# A nanobody interface on a Calx-beta domain-containing protein

The surface that the nanobody covers on its target, a Calx-beta domain-containing protein from Gammaproteobacteria, is built mainly from β-strands, with smaller contributions from loops and a helical segment. Aromatic and aliphatic side chains lie there among threonines and charged residues, many of them acidic.

Target sequence: MLSSRHYDTVTFDVRDNATMLFFARTSAAGDIEDYLLLMRADGEDLDESIYLEINENQFAGHDLIQEARMTGNMLTLELREPVAELDGASEIVLTFDDSPENRSSIKSGALRVLGNTLAGGHA

Starting nanobody: QLQLVESGGGLVQAGGSLRLSCTASGSAFIMGWFRQGPGKEREFVAYISANGGATYYADSVKGRFTISRDNAKNTLYLQMNSLKSEDTAVYYCAAMRLVNKELDFVWGKGTRVTVSS

A model of the two together, with the target as the first chain:
């Protein structure tokens, strides 16, 4: 089972030794209708689990992602276990608008946040 | 421009409790608490989702601290129980929002918590 969603905005930020990759769906007025946040602590000794939050489903947790796969403007998150808040889904498939800003944010943030969880992330 | 004002800090004995508050001048999306101890880098304490339905805590505070929010009052709270000397820090309220499709982090000025043994 999978849960799918689309976001018009991808942004990336690093603050206080944490990397954040943020996906947002915005209204015409600029209000946020939903978001998905991936966050991971960065540090010399840190092997921190990936924090996942999805606003629309009122769901958050860490260490939930078994494997991530990126293809073009599509990110697939394979979950360790089905999630009741996502109607029992064991996969999240998200897409995002193909814009220079979004491509830059993905390029800068995805490997840092997802690390070894990202399939093909090894060099 | 969003403004955040923390309150509730003070001196407390180890094992005691404090409740921190942070009042925002308007609505914010994700909110959280950070802290900076003497001679240390600022560190994450807790996040809460925009409508309060999801929370996330640093391992060092899990089970002792509770983050909550009252969106009708634009106020964020941190209930701190079983305080330890290691919790001594300046505690900062933080809020996240999008401005022109970029993340914008807004910080308060902080409130000092001192835990004496």
């Amino acid at each position: 089972m999978l849960s799918s969603r689309h976001y018009d905005t991808v942004t990336f930020d690093v603050r206080d030794n944490a990397t954040m990759l943020f996906f947002a769906r915005t209204s015409a007025a600029g209000d946020i209708e939903d978001y998905l946040l991936l966050m991971r602590a960065d540090g010399e000794d840190l092997d921190e689990s990936i924090y996942l939050e999805i606003n629309e489903n009122q769901f958050a947790g860490h260490d939930l992602i078994q494997e991530a796969r990126m293809t073009g403007n599509m990110l697939t998150l394979e979950l360790r276990e089905p999630v009741a808040e996502l109607d029992g889904a064991s996969e999240i498939v998200l897409t995002f608008d193909d814009s220079p800003e979004n491509r830059s944010s993905i390029k800068s943030g995805a490997l840092r946040v997802l690390g070894n969880t990202l399939a093909g992330g090894h060099a | 421009q969003l403004q955040l004002v923390e309150s509730g800090g003070g001196l407390v004995q180890a094992g005691g409790s404090l409740r921190l508050s942070c009042t925002a001048s308007g609505s914010a999306f994700i909110m959280g608490w950070f802290r900076q101890g003497p001679g240390k880098e600022r560190e994450f304490v807790a996040y809460i989702s925009a409508n309060g339905g999801a929370t996330y805590y640093a391992d060092s505070v899990k089970g002792r601290f509770t983050i909550s929010r009252d969106n009708a009052k634009n106020t964020l709270y941190l209930q701190m129980n079983s305080l330890k000397s290691e919790d001594t820090a300046v505690y900062y309220c933080a809020a996240m929002r999008l401005v022109n499709k970029e993340l914008d982090f807004v910080w308060g000025k902080g409130t000092r918590v001192t835990v004496s043994s």

All structures and binding effects described here are computational estimates that have not been tested by experiment. Residues are numbered sequentially along each chain, not by an antibody convention, and the nanobody's variable loops are called CDR1, CDR2 and CDR3. Each trial mutates the current lead, the best nanobody so far, and is judged against it.

## CDR3 and the base of CDR2

Trial 1, L103V/F105D in CDR3, is predicted to be roughly neutral. It shortens an aliphatic side chain and exchanges an aromatic ring for a carboxylate. Neither the starting nanobody nor this variant can be placed reliably on the target, so contacts cannot explain the result. The starting design remains the current lead.

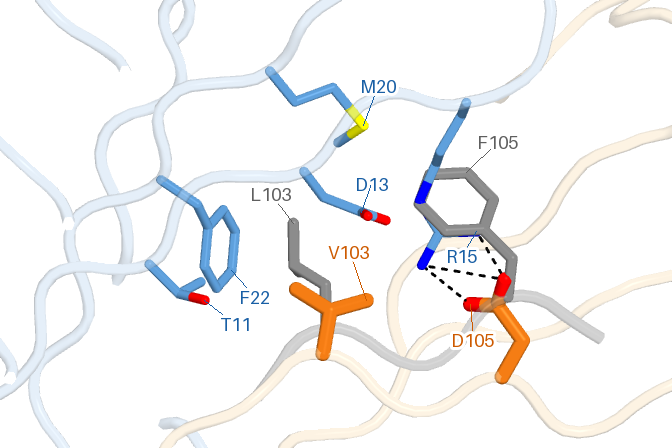
The L103V/F105D mutations, with old side chains in gray, new ones in orange, and target T11, D13, R15, M20 and F22 in blue. The close-ups each come from a single predicted structure, whose polar contacts are dashed; the text goes by what most predictions agree on, which may be fewer bonds.

In trial 2, S49V near the start of CDR2 lowers predicted affinity. Valine removes a hydroxyl and adds a branched, nonpolar group. Either could matter, but the binding geometry is too uncertain to tell.

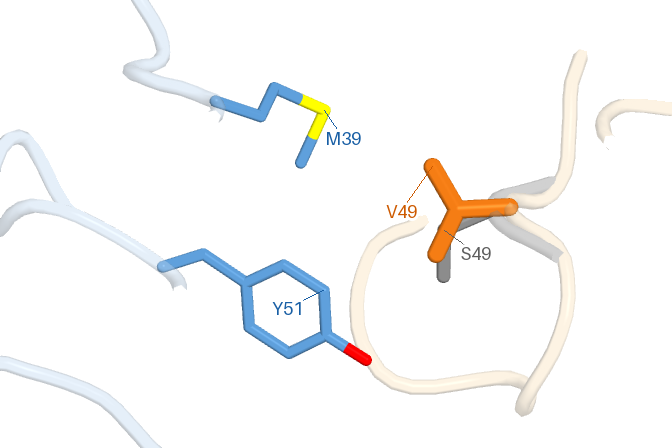
S49V with target M39 and Y51, the old binder superimposed on the new pose.

Trial 3 combines CDR2 and CDR3 mutations in S49I/L103H and underperforms in silico. The nanobody again has no dependable orientation. A second loss with a branched hydrophobe at binder position 49 fits a preference for serine, although the histidine may also be responsible.

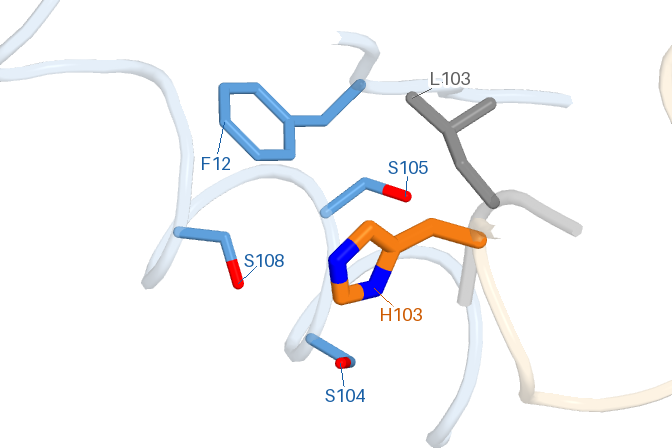
L103H with target F12, S104, S105 and S108, the old binder overlaid on the new pose.

L98R, the CDR3 mutation of trial 4, is predicted to destabilize the complex. No contacts can be assigned, but the result suggests that an acid-rich target does not reward positive charge at every position.

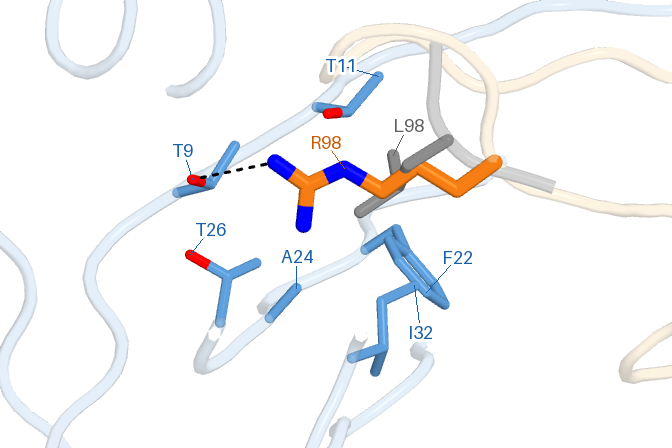
L98R shown with target T9, T11, F22, A24, T26 and I32.

## The variable loops and adjoining framework

Trial 5, F29V/L103Y, is predicted to be deleterious. CDR1 loses an aromatic ring while CDR3 gains one. With both changed together and the arrangement of the complex unresolved, the loss cannot be traced to either.

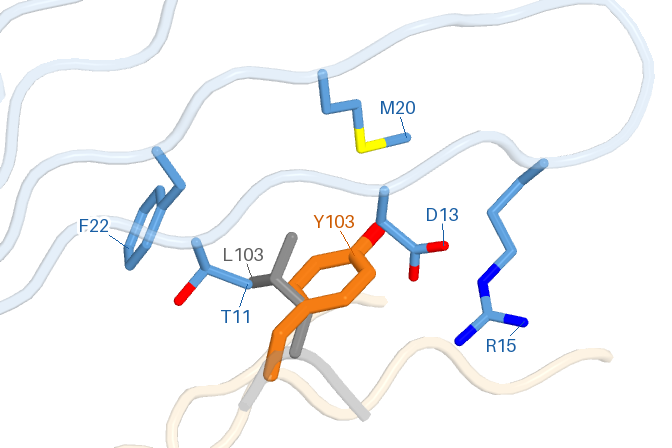
L103Y shown with target T11, D13, R15, M20 and F22.

With Y47D in trial 6, predicted affinity decreases. This framework position lies just before CDR2, and aspartate replaces its broad ring with a short, negatively charged side chain. Lost packing surface and repulsion from target acids are plausible causes, though there is no trustworthy model of the variant's contacts.

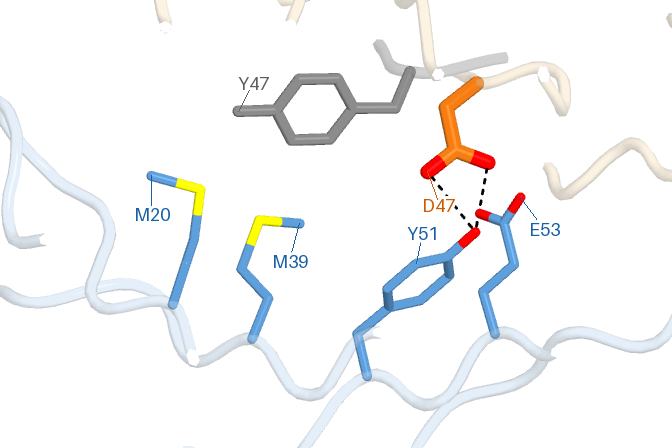
Y47D alongside target M20, M39, Y51 and E53.

Trial 7 introduces A50L in CDR2, and predicted affinity is essentially unchanged. The added nonpolar bulk brings no evident gain or penalty, and the binding mode stays undefined. The mutation is not carried forward.

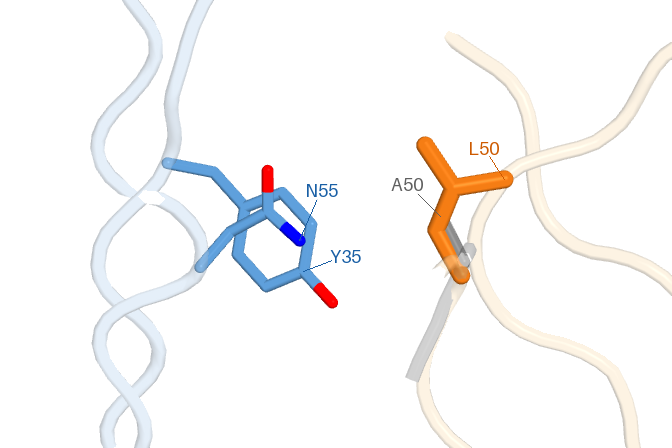
A50L alongside target Y35 and N55.

In trial 8, I30D/A54S underperforms the current lead in silico. Both mutations add polarity, through a charge in CDR1 and a hydroxyl in CDR2. One or both sites may prefer a nonpolar side chain, but no reliable contacts are available to distinguish them.

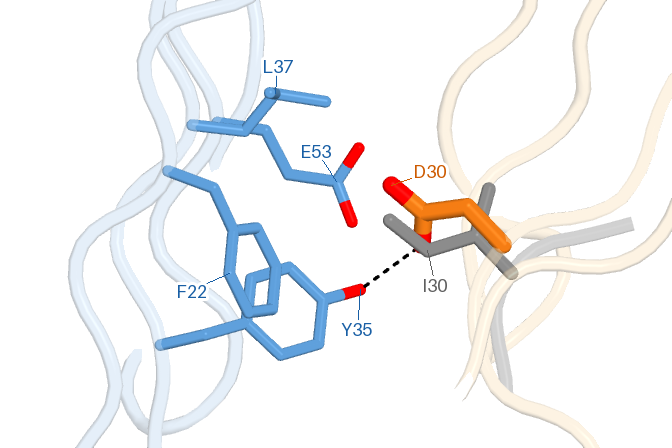
I30D with target F22, Y35, L37 and E53.

Predicted affinity is lower for S49P/A50V, the neighboring CDR2 mutations of trial 9. Proline removes both the serine hydroxyl and the backbone amide hydrogen, and it restricts the shape of the chain. This agrees with the earlier losses at binder position 49, although the variant's placement is uncertain and valine may contribute.

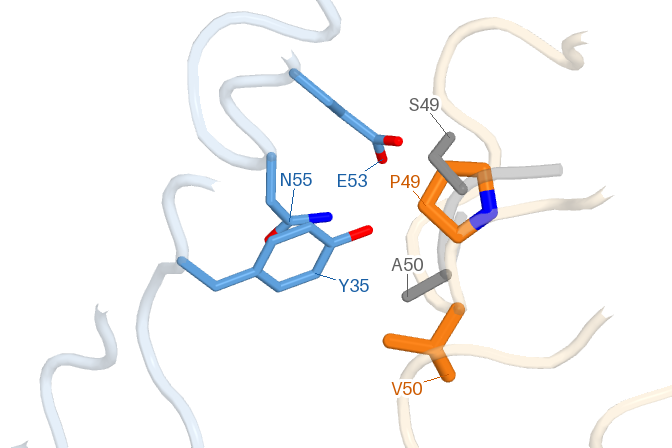
S49P/A50V with target Y35, E53 and N55.

Trial 10, F29W/L103N, is predicted to destabilize the complex. It enlarges the CDR1 aromatic and replaces a CDR3 leucine with a polar amide. The model settles on no clear binding mode to explain the loss, and the starting design is still the current lead.

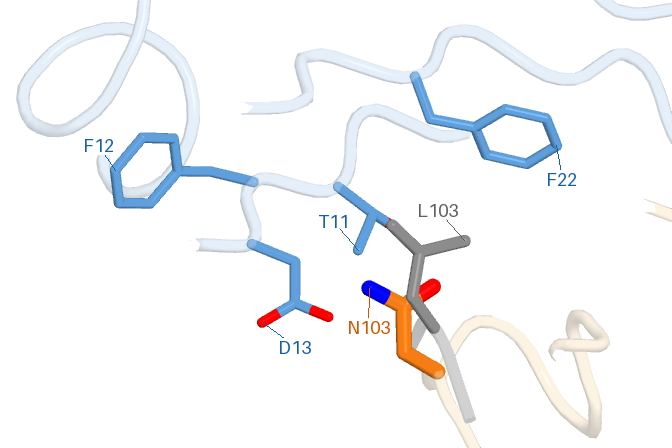
L103N with target T11, F12, D13 and F22.

## The CDR2 turn and its surroundings

In trial 11, N51R/L103V increases predicted affinity. The nanobody now adopts a well-defined position, with R51 of CDR2 lying against target Q58 and V103 of CDR3 against target T11 and D13. Arginine reaches farther than asparagine, and its charge may suit the region around target E53 and E56.

Because L103V was also part of the neutral pair in trial 1, arginine is the likelier source of the gain, but neither trial isolates it. Both mutations pass into the new lead.

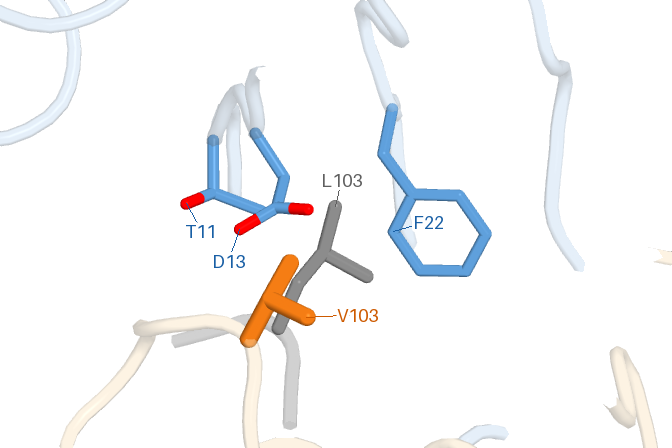
L103V with target T11, D13 and F22.

Trial 12, G52S/A54I in CDR2, outperforms the current lead in silico by a wide margin. Binder G52 has no consistent target contact, and the serine that replaces it only grazes target Q58 and A60. Binder A54 rests on target Y51, whereas isoleucine keeps that contact and also reaches target A60, plausibly filling the nonpolar space between them.

The nanobody also shifts on the target. Binder I30 now meets target Y35, binder E43 meets target N17, and binder F44 forms a backbone hydrogen bond with that same asparagine. In exchange, binder F44 leaves target R15, and binder Y47 gives up hydrogen bonds to target D13 and R15. The gain may therefore reflect the whole rearrangement and cannot be assigned to one mutation. Both are carried forward.

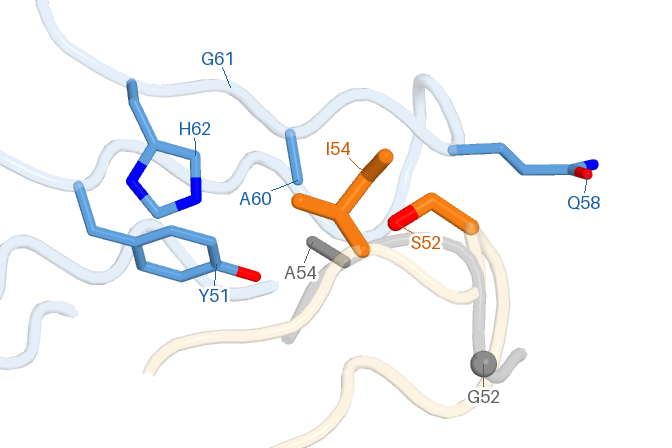
G52S/A54I with target Y51, Q58, A60, G61 and H62, the old binder superimposed on the new pose.

I54S, in trial 13, is predicted to be strongly deleterious. Serine still touches target Y51 but no longer reaches target A60. The nanobody moves, and its other loops lose contacts: binder F29 parts from target F22, binder L98 from target I32, and binder V103 from target T11. Since binder S52 is unchanged, this trial isolates position 54 and suggests that nonpolar bulk there helps seat the entire interface. Isoleucine is retained.

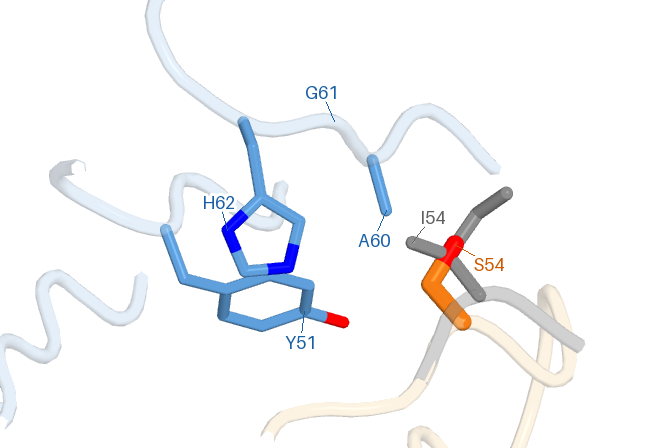
I54S with target Y51, A60, G61 and H62.

With I54P in trial 14, predicted affinity decreases sharply. Whereas isoleucine spans target Y51 and A60, the proline variant cannot be positioned with any certainty. Proline is nonpolar, but its ring folds back onto the backbone and constrains it, so the site probably needs reach and a compatible loop shape as well as hydrophobicity. The current lead is unchanged.

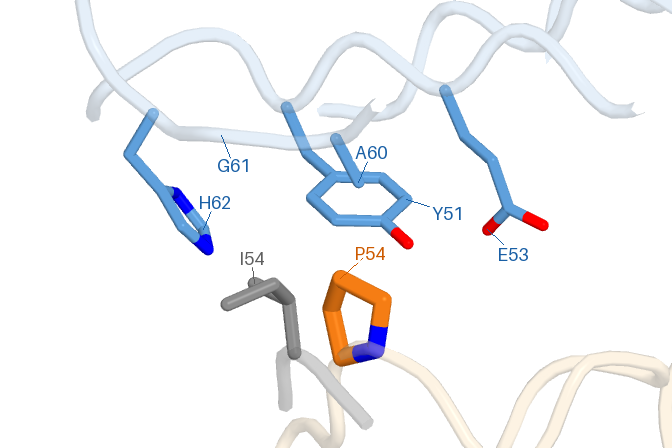
I54P with target Y51, E53, A60, G61 and H62.

## Framework and loops across the target's strands

Trial 15, Y47M/R51Y, is predicted to destabilize the complex severely. In the current lead, binder Y47 lies against target L37, M39 and Y51 and hydrogen-bonds to target E53. Binder R51 contacts target Q58 and hydrogen-bonds to the backbone of target N55.

Methionine lacks the ring and hydroxyl of the first residue, while tyrosine lacks the charge and flexibility of the second. The variant has no well-defined position on the target, and either mutation could be responsible. Neither is kept.

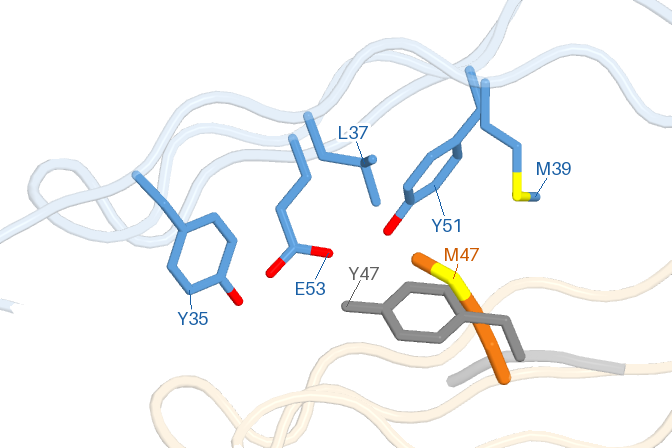
Y47M with target Y35, L37, M39, Y51 and E53.

In trial 16, V103L restores the original CDR3 residue and is predicted to be beneficial. Valine in the current lead touches target T11 and F22, whereas leucine touches only T11, so the local contacts do not explain the gain.

Elsewhere, binder L98 gains contact with target F22, binder K101 forms a salt bridge with target D8, and binder R42 makes a backbone hydrogen bond to target R15. Binder F29 withdraws from target F22, I32 and Y35. The longer side chain may let CDR3 settle more favorably, outweighing the lost CDR1 contacts. This variant becomes the current lead.

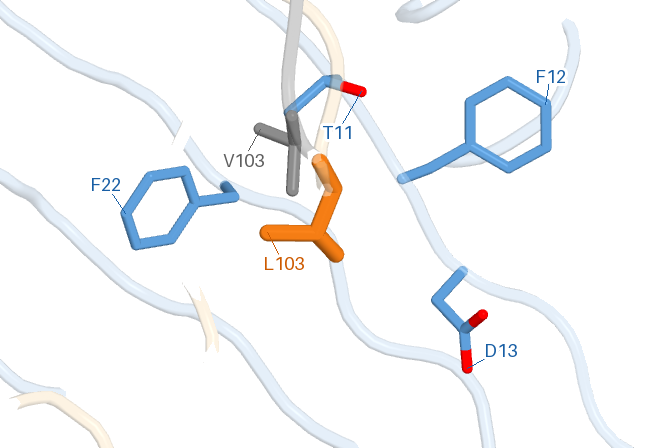
V103L with target T11, F12, D13 and F22.

## The interface as a whole

The best design overall is that of trial 16, which differs from the start by N51R/G52S/A54I. Its predicted affinity is far higher than that of the starting nanobody, and its interface is modeled with confidence.

Final nanobody: QLQLVESGGGLVQAGGSLRLSCTASGSAFIMGWFRQGPGKEREFVAYISARSGITYYADSVKGRFTISRDNAKNTLYLQMNSLKSEDTAVYYCAAMRLVNKELDFVWGKGTRVTVSS

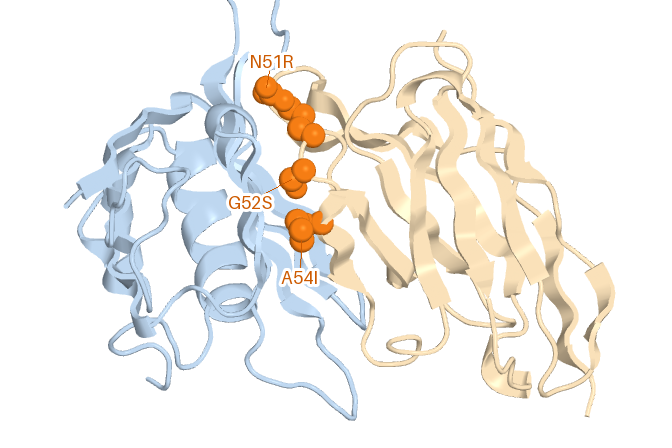
The whole final complex, with the target in pale blue, the binder in pale orange, and side chains that differ from the start as orange spheres.

The predictions favor a binder that covers the target's nonpolar strand surface and pairs with the polar groups around it. The clearest preference is for a bulky aliphatic residue, here isoleucine, at binder position 54, against target Y51 and A60. Arginine at binder position 51 appears to suit target Q58 and the backbone of target N55, while the contribution of binder S52 is unresolved. Binder Y47 and S49 both hydrogen-bond to target E53, which suggests a need for a hydroxyl-bearing aromatic at the first position and a small polar residue at the second.

In CDR3, the predictions favor leucine at position 98, against target T9, F22 and I32, and leucine over valine at position 103, against target T11. Other modeled contacts have not been probed by single mutations. Binder I30 lies on target F22 and Y35, and binder F34, F44 and M96 gather around target M20. Binder Y56 fits among target M39, R40, A41, Y51 and H62, and binder K101 pairs with target D8.

The predictions argue against serine or proline at binder position 54 and, judging from the starting design, against valine at 49, aspartate at 47 and arginine at 98. Charge appears best placed where it has a polar partner, leaving aromatic and aliphatic side chains to cover the target's hydrophobic surface.